# Designing a minibinder for cyclic pyranopterin monophosphate synthase

How do you cover a greasy patch that is surrounded by charges? At this site on bacterial cyclic pyranopterin monophosphate synthase, a helix displays alanine, isoleucine and methionine among arginines and a lysine, with aspartates and exposed backbone nearby. A binder has to bury the nonpolar surface while leaving the polar groups either a partner or access to water.

Target sequence: MKMVDVGDKPKTERVAVATARLRMLPATRERILAGQVEKGDVLAAARIAGIMAAKRTPDFVPLCHPIALAGVDVTLTPVDEGLEVRVRVKTVDRTGVEMEALTAACAAALTVYDMCKSVDRGMVIEAVQLDHKSGGRSGTWEREAP

Starting minibinder, 91 residues: SEEEEKEETEEEIGELLDILFSPNSSKEERKEAKKKLLEIKKKYGKKEFLKLMEKMLDKGLMKRFNSEEEIETFKEFLKKDPDLFFKFLEQ

The predicted pose of the binder on its target:
Amino acid sequence: MKMVDVGDKPKTERVAVATARLRMLPATRERILAGQVEKGDVLAAARIAGIMAAKRTPDFVPLCHPIALAGVDVTLTPVDEGLEVRVRVKTVDRTGVEMEALTAACAAALTVYDMCKSVDRGMVIEAVQLDHKSGGRSGTWEREAP
Amino acid sequence: SEEEEKEETEEEIGELLDILFSPNSSKEERKEAKKKLLEIKKKYGKKEFLKLMEKMLDKGLMKRFNSEEEIETFKEFLKKDPDLFFKFLEQ
């Protein structure tokens, strides 16, 4: 059940989901999953980097207005080619959070790249994309499967 | 009392972190918040600072991390790699 913002005027719940894929050497992926990267725990660092970036999106996208976020969820999962970052952002506000989700996905992916570049400089960040948004005037949008 | 001082410090840590994660904070305000967090770390040392951070999160004193998922993620990060967090503050 979704809660309405308790301010002077009700605001609507808005959700966005974005993903990014990282293509990497199989050895790099296994090193990440085993927690054996010298700079630190890659998955933990990437998750917090994504949350931080979502909350600071106007620093990166100057025409975005600051908005308060109700929640940011960042997950990284293994896929055959490497890792997939998935970000879900929620707010109760007058504006959507597509840019917050996309920015978080990018920041998480960049953190993985930065922490692993000494052993896999050839890593590729691919398919940074919005997959879902809901709420607001334009309603729900879903990315069609390929 | 020492207990009261630590409780006030927990509140201060929450406020400083809220500045770091707020979209309304200026770059100067964020730099000052990082500096103050490092001063607290120097005052108490690494182990006690991390205990104050955990208590602050458990008490919900950080308003910008207001979902269980965000709080849990931050707690896991601090437990798995606190030195990486300190490097972030030093930047």
């Amino acid at each position: 059940m979704k809660m309405v913002d308790v301010g002077d005027k009700p605001k609507t719940e808005r959700v966005a989901v974005a993903t990014a894929r990282l293509r990497m050497l199989p050895a790099t992926r296994e090193r990440i999953l085993a927690g054996q990267v010298e700079k630190g725990d890659v998955l933990a660092a990437a998750r917090i980097a994504g949350i931080m970036a979502a909350k600071r999106t106007p620093d990166f996208v100057p025409l975005c207005h600051p908005i308060a976020l109700a929640g940011v969820d960042v997950t990284l999962t293994p896929v055959d080619e490497g890792l997939e970052v998935r970000v879900r952002v929620k707010t109760v506000d007058r504006t959507g959070v597509e840019m917050e989700a996309l920015t978080a996905a990018c920041a998480a992916a960049l953190t993985v790249y930065d922490m692993c570049k000494s052993v896999d400089r050839g890593m590729v960040i691919e398919a940074v994309q919005l997959d879902h948004k809901s709420g607001g005037r334009s309603g729900t949008w879903e990315r069609e499967a390929p | 009392s020492e207990e009261e001082e630590k409780e006030e410090t927990e509140e201060e840590i929450g406020e400083l972190l809220d500045i770091l994660f707020s979209p309304n904070s200026s770059k100067e305000e964020r730099k000052e918040a990082k500096k103050k967090l490092l001063e607290i770390k120097k005052k108490y040392g690494k182990k006690e600072f991390l205990k104050l951070m955990e208590k602050m999160l458990d008490k919900g004193l950080m308003k910008r991390f207001n979902s269980e998922e965000e709080i849990e993620t931050f707690k896991e990060f601090l437990k798995k790699d606190p030195d990486l967090f300190f490097k972030f503050l030093e930047q």

Every structure and verdict on binding here comes from computation, with no experimental measurement behind it. A script chooses the replacements, and each mutant is built from and compared with the best design so far, called the reference. Replacements are always in the binder.

## The flanks of the central helix

What does R30Y do in the binder's second helix?

Prediction: It ranks about the same, so the reference stays. R30 forms a salt bridge with target D59 but also lies against the positively charged target R56. Tyrosine gives up the bridge, removes the like-charge pairing and hydrogen bonds to R56, so the gains and losses may cancel.

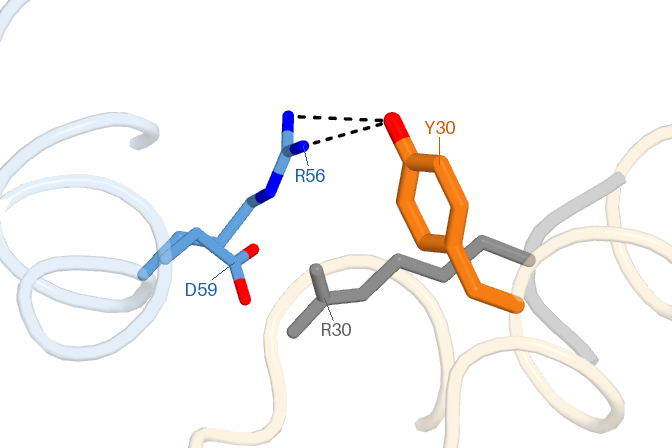
R30Y, with the old side chain in gray, the new one in orange and target residues R56 and D59 in blue. These views use one predicted model apiece and draw its polar contacts as dashes; the discussion ignores those that don't recur across predictions.

How does K80H fare in the binder's fourth helix?

Prediction: The mutant ranks worse and is dropped. K80 rests against target D41 and makes a salt bridge with it. Histidine is shorter and usually neutral, which could cost that pairing, but the mutant cannot be placed reliably enough to tell.

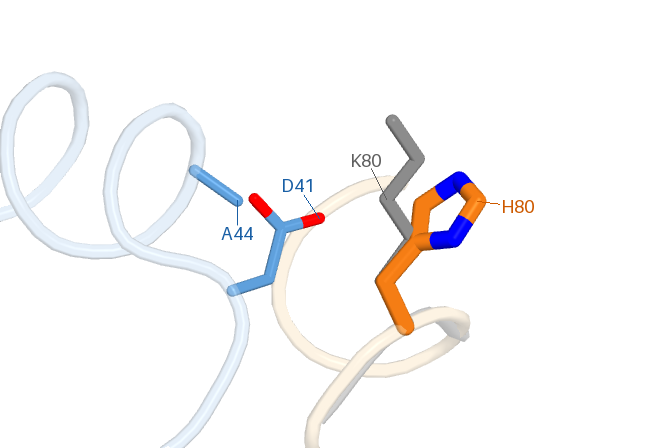
K80H beside target D41 and A44.

What about T73A, earlier in the same helix?

Prediction: It is superior by the score and becomes the reference. Threonine hydrogen bonds to target R47 and touches both R47 and I51, whereas alanine only leans on R47. Since the design improves despite losing a hydrogen bond, a smaller side chain may let the helix settle more comfortably.

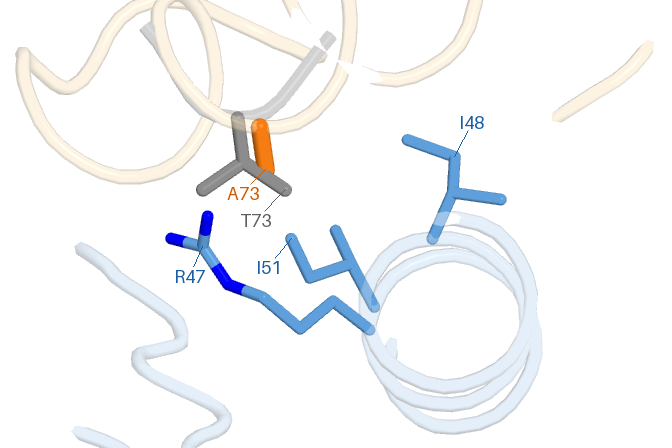
T73A facing target R47, I48 and I51.

Does N24M, in a binder loop, make a difference?

Prediction: The ranking is essentially unchanged, and N24 stays. Asparagine and methionine both just graze target P66, so the added hydrophobic surface apparently finds little to cover.

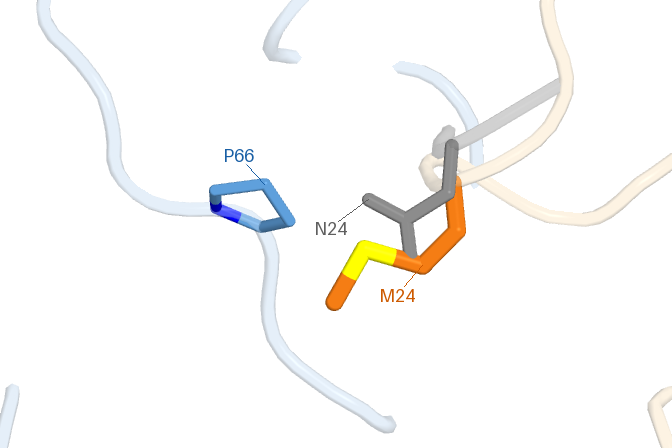
N24M near target P66.

## Along the binder's fourth helix

What happens when E76D shortens an acidic side chain?

Prediction: This mutant ranks better and is carried forward. Glutamate makes a salt bridge with target R47, while aspartate only brushes target A44 and R47. The contacts do not explain the gain, although exposed salt bridges often contribute little because water competes for both partners.

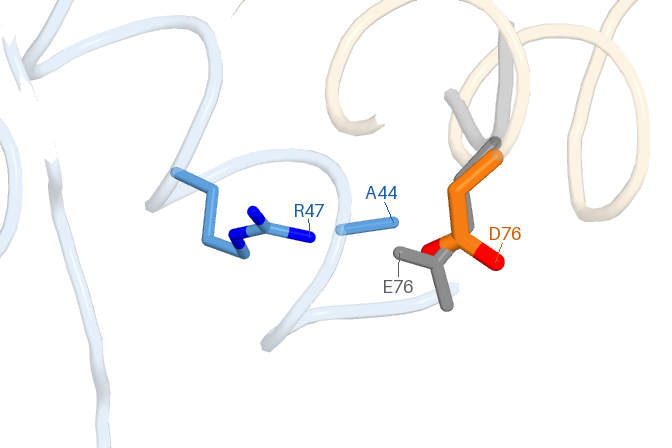
E76D with target A44 and R47.

How does E70L, an exchange of acid for hydrocarbon, compare?

Prediction: It ranks far worse and is discarded. E70 lies against target I51, G71 and V72, forms a salt bridge with target K55 and hydrogen bonds to the V72 backbone. Leucine can make neither polar interaction. That is a likely cause, though the mutant's modelled position is too uncertain to inspect.

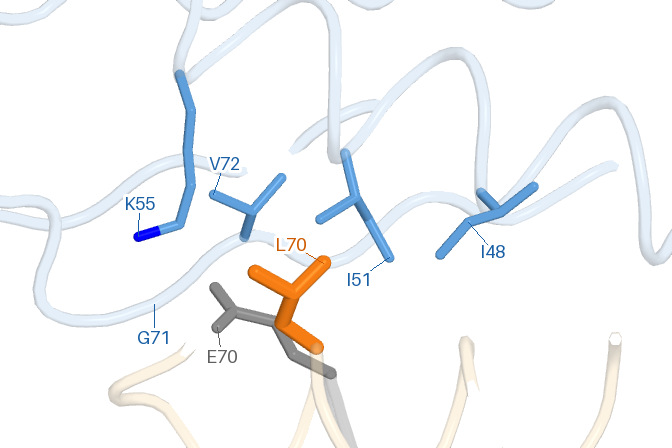
E70L among target I48, I51, K55, G71 and V72.

What if A73T restores threonine, now alongside binder D76?

Prediction: The reversal is inferior by the score, so alanine remains. In this comparison A73 only skims target R47, I48 and I51. Threonine presses against them and hydrogen bonds to R47, but binder E69 loses contact with target D73. Extra bulk here may disturb the fit nearby.

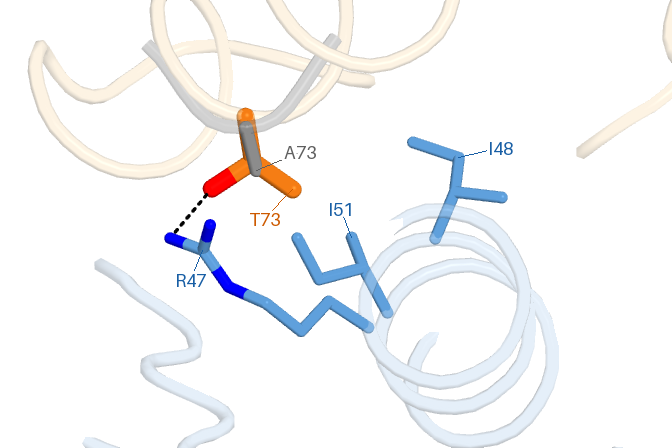
A73T opposite target R47, I48 and I51.

What does D81N do in the loop after this helix?

Prediction: It ranks far better, giving a new reference. Aspartate already hydrogen bonds to the backbone of target D41. Asparagine keeps that bond and also nestles against target G40 and D41, while contact with target A44 passes from binder F77 to K80. Removing a negative charge beside D41 plausibly allows the loop a closer approach.

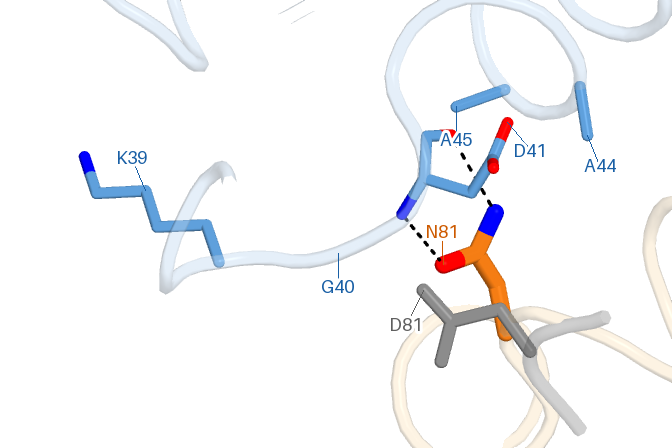
D81N with target K39, G40, D41, A44 and A45.

## The hydrophobic face

Does the extra hydroxyl of F88Y matter in the binder's fifth helix?

Prediction: The replacement is predicted to be harmless, but offers no clear gain and is not kept. F88 has no consistent target contact in this reference, while tyrosine reaches target M52. That added packing seems too minor to register.

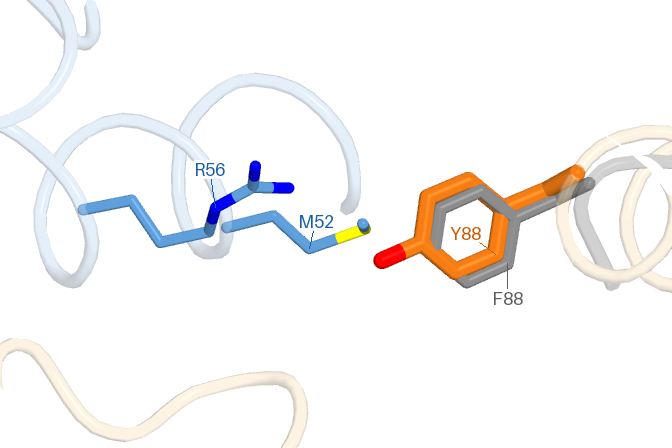
F88Y near target M52 and R56.

How does the loop replacement F65D fare together with K80H?

Prediction: The pair ranks worse, and neither is retained. F65 covers target I48, I51 and K55, whereas D65 offers only a backbone hydrogen bond to K55. H80 still touches target D41 but loses the lysine's contact with target A44.

Other contacts shift too. Binder L20 and N66 gain hydrogen bonds to target R56 and K55, respectively, while binder P23, R64 and E70 lose their links to target P66, K55 and G71. Uncovering the isoleucines is probably costly, but K80H alone ranks worse on an earlier reference, so the loss cannot be assigned to F65D.

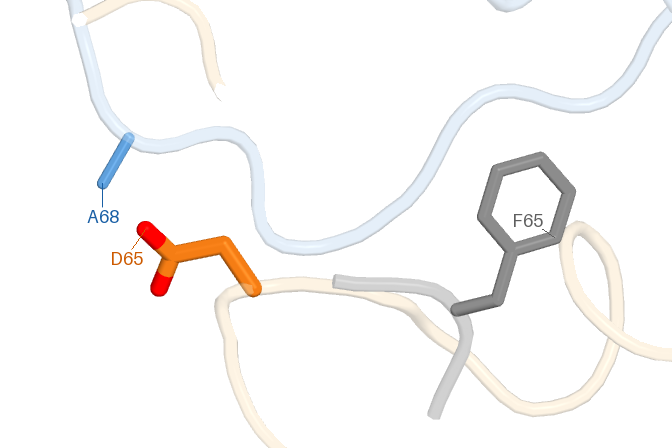
F65D near target A68, with the old binder laid onto the new pose.

What comes of F77V in the fourth helix?

Prediction: Valine is predicted to be harmful, so phenylalanine stays. The ring spans target A45 and I48, and valine reaches only I48. Both side chains are hydrophobic, which suggests that reach matters here as well.

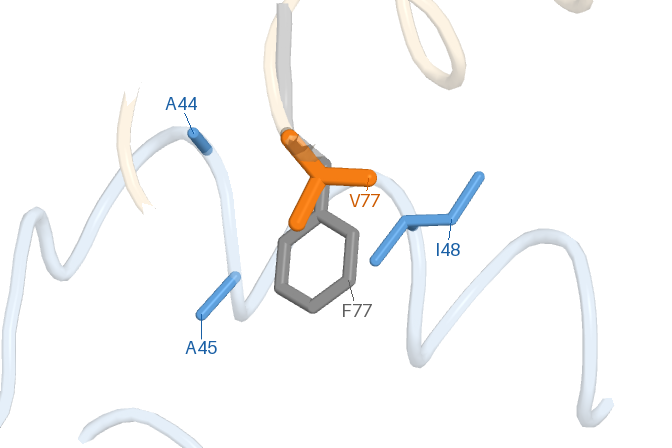
F77V over target A44, A45 and I48.

## Between the target's helix and strand

What follows when E69R reverses a charge near the start of the fourth helix?

Prediction: The mutant is about level with the reference and is set aside. Glutamate makes only glancing contact with target R47, V72 and D73. Arginine forms a salt bridge with D73 but brings its positive charge close to R47, perhaps offsetting the benefit.

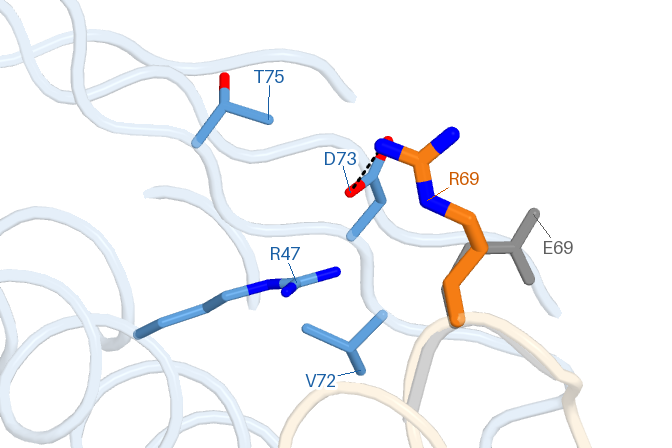
E69R with target R47, V72, D73 and T75.

How does a larger nonpolar side chain do in A73I?

Prediction: It ranks worse and is not adopted. Alanine rests on target R47, and isoleucine extends the contact to target I48 and I51. As with threonine, more contact accompanies a poorer result, consistent with limited room between the helices.

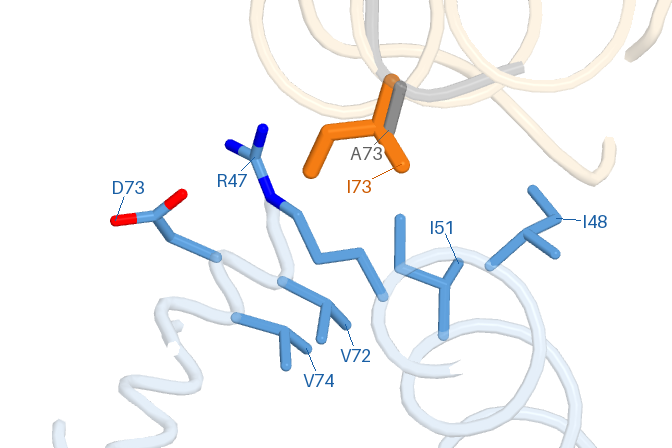
A73I amid target R47, I48, I51, V72, D73 and V74.

What about A73T combined with the loop replacement N81A?

Prediction: This mutant is far inferior by the score, and the reference holds. Threonine again adds contact with target I48 and I51. A81 loses the asparagine's packing and its hydrogen bond to the target backbone, and scarcely reaches target D41.

Elsewhere, binder D76 gains a salt bridge with target R47 and binder L84 meets target M115, without rescuing the design. The earlier A73T mutant suffers a smaller setback, hinting that N81A adds to the damage, but N81A is not tested alone.

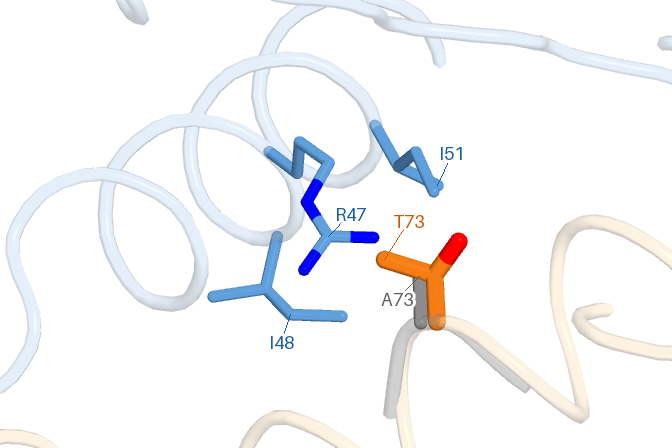
A73T from the paired mutant, with target R47, I48 and I51.

How does E70D, which keeps the charge on a shorter side chain, compare?

Prediction: It is predicted to be harmful, and E70 is kept. Aspartate preserves the salt bridge with target K55 but loses the packing against target I51 and G71 and the hydrogen bond to the target V72 backbone. Taken with E70L, this suggests that the position needs both glutamate's length and its carboxylate.

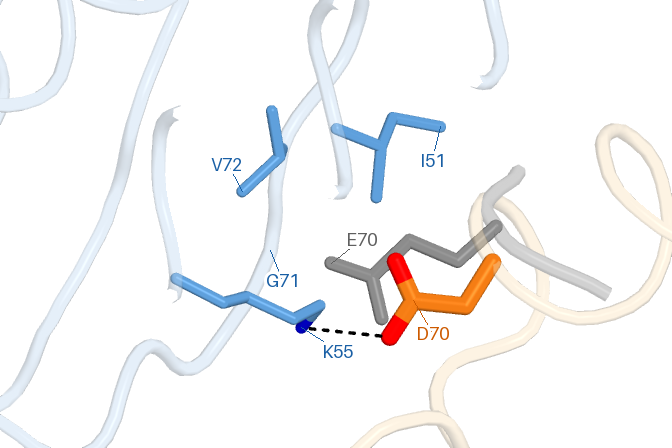
E70D beside target I51, K55, G71 and V72.

What does a polar ring do in A73H?

Prediction: Histidine ranks worse, leaving alanine in place. It touches target I51 in addition to R47. Binder D76 gains a salt bridge with R47, while binder K80 leaves target A44 and ends up near R47's like charge. Once more, bulk at binder position 73 appears to unsettle its neighbors.

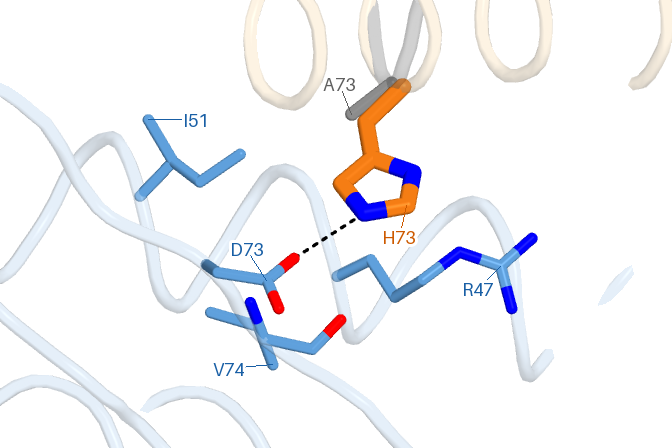
A73H with target R47, I51, D73 and V74.

How do R64D, in a loop, and E69N work together?

Prediction: The pair is superior by the score, and both enter the reference. Binder position 64 hydrogen bonds through its backbone to target K55 with either side chain. N69 settles against target D73, which E69 only grazes. An acid may suit the surroundings of K55, and a neutral amide may suit those of D73, but neither replacement is tested separately.

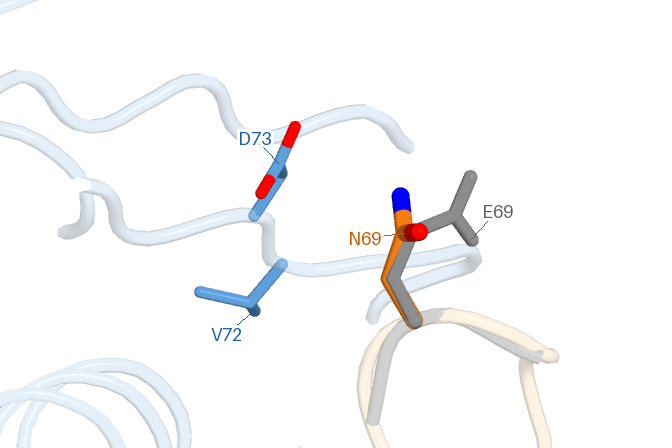
E69N next to target V72 and D73.

## The binder's fourth and fifth helices

What is the effect of D83N in the fifth helix?

Prediction: The ranking hardly moves, so D83 stays. Neither residue makes lasting contact with the target. The same chemical change has a large effect at binder position 81, so its value evidently depends on location.

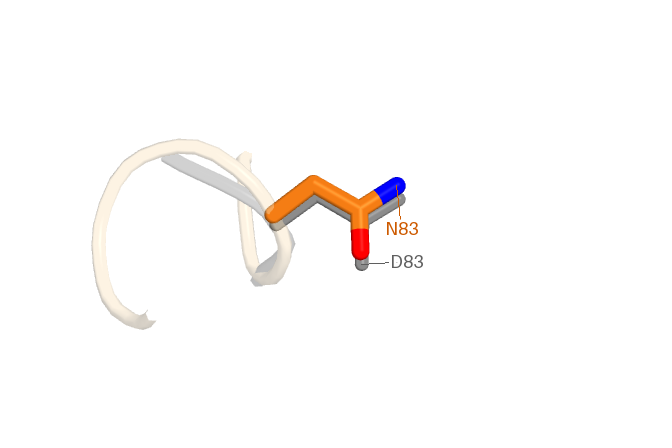
D83N, with no target residue close enough to draw.

And how does F74M fare in the fourth helix?

Prediction: Methionine is predicted to be harmless, though it does not displace the reference. Like phenylalanine, it lies against target I48, while binder K80 loses contact with target A44. A flexible hydrophobic chain seems able to stand in for this ring.

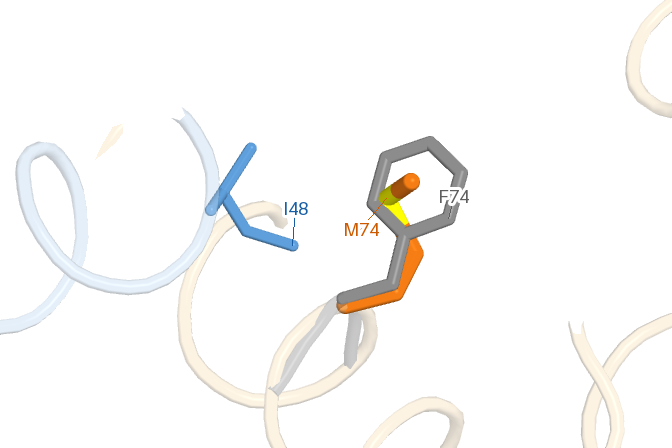
F74M against target I48.

## The whole interface

The best design is the reference set by R64D and E69N, which also carries T73A, E76D and D81N. It ranks far better than the start, and its interface is predicted with confidence.

Final sequence: SEEEEKEETEEEIGELLDILFSPNSSKEERKEAKKKLLEIKKKYGKKEFLKLMEKMLDKGLMKDFNSENEIEAFKDFLKKNPDLFFKFLEQ

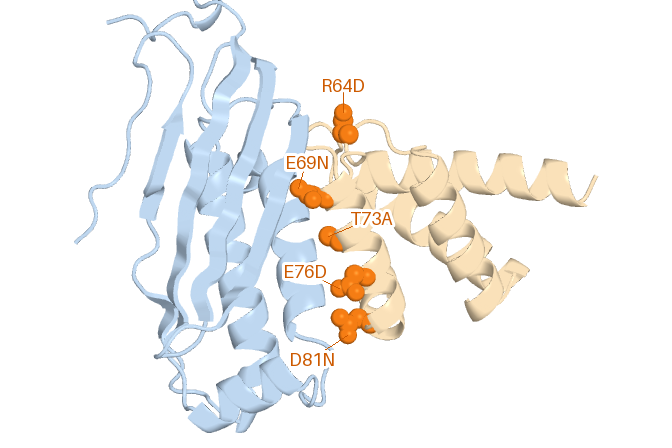
The final complex, with the target in pale blue, the binder in pale orange and side chains that differ from the start as orange spheres.

The predictions favor a hydrophobic cover for the target helix. Binder F65, F74 and F77 gather around target I48, and binder F21 and F88 meet target M52. Position 77 prefers phenylalanine to the smaller valine, while 74 tolerates methionine and 88 tolerates tyrosine. Beside this cover, binder position 73 does best as alanine, ahead of threonine, isoleucine and histidine.

Around the patch, they favor polar side chains that reach the target's backbone. Glutamate at binder position 70 links target K55 and V72, and neutral asparagine at 81 fits against target G40 and D41, with lysine preferred to histidine at 80. Binder D64 and N69 are favored as a pair. Aspartate is preferred to glutamate at binder position 76, and in the final model it is binder E72 that pairs with target R47.

The predictions argue against adding bulk at binder position 73, shortening or removing the acid at 70, shrinking the ring at 77 and placing a negative charge at 81. They also give little reason to add a salt bridge for its own sake, especially where a like charge sits next to the partner.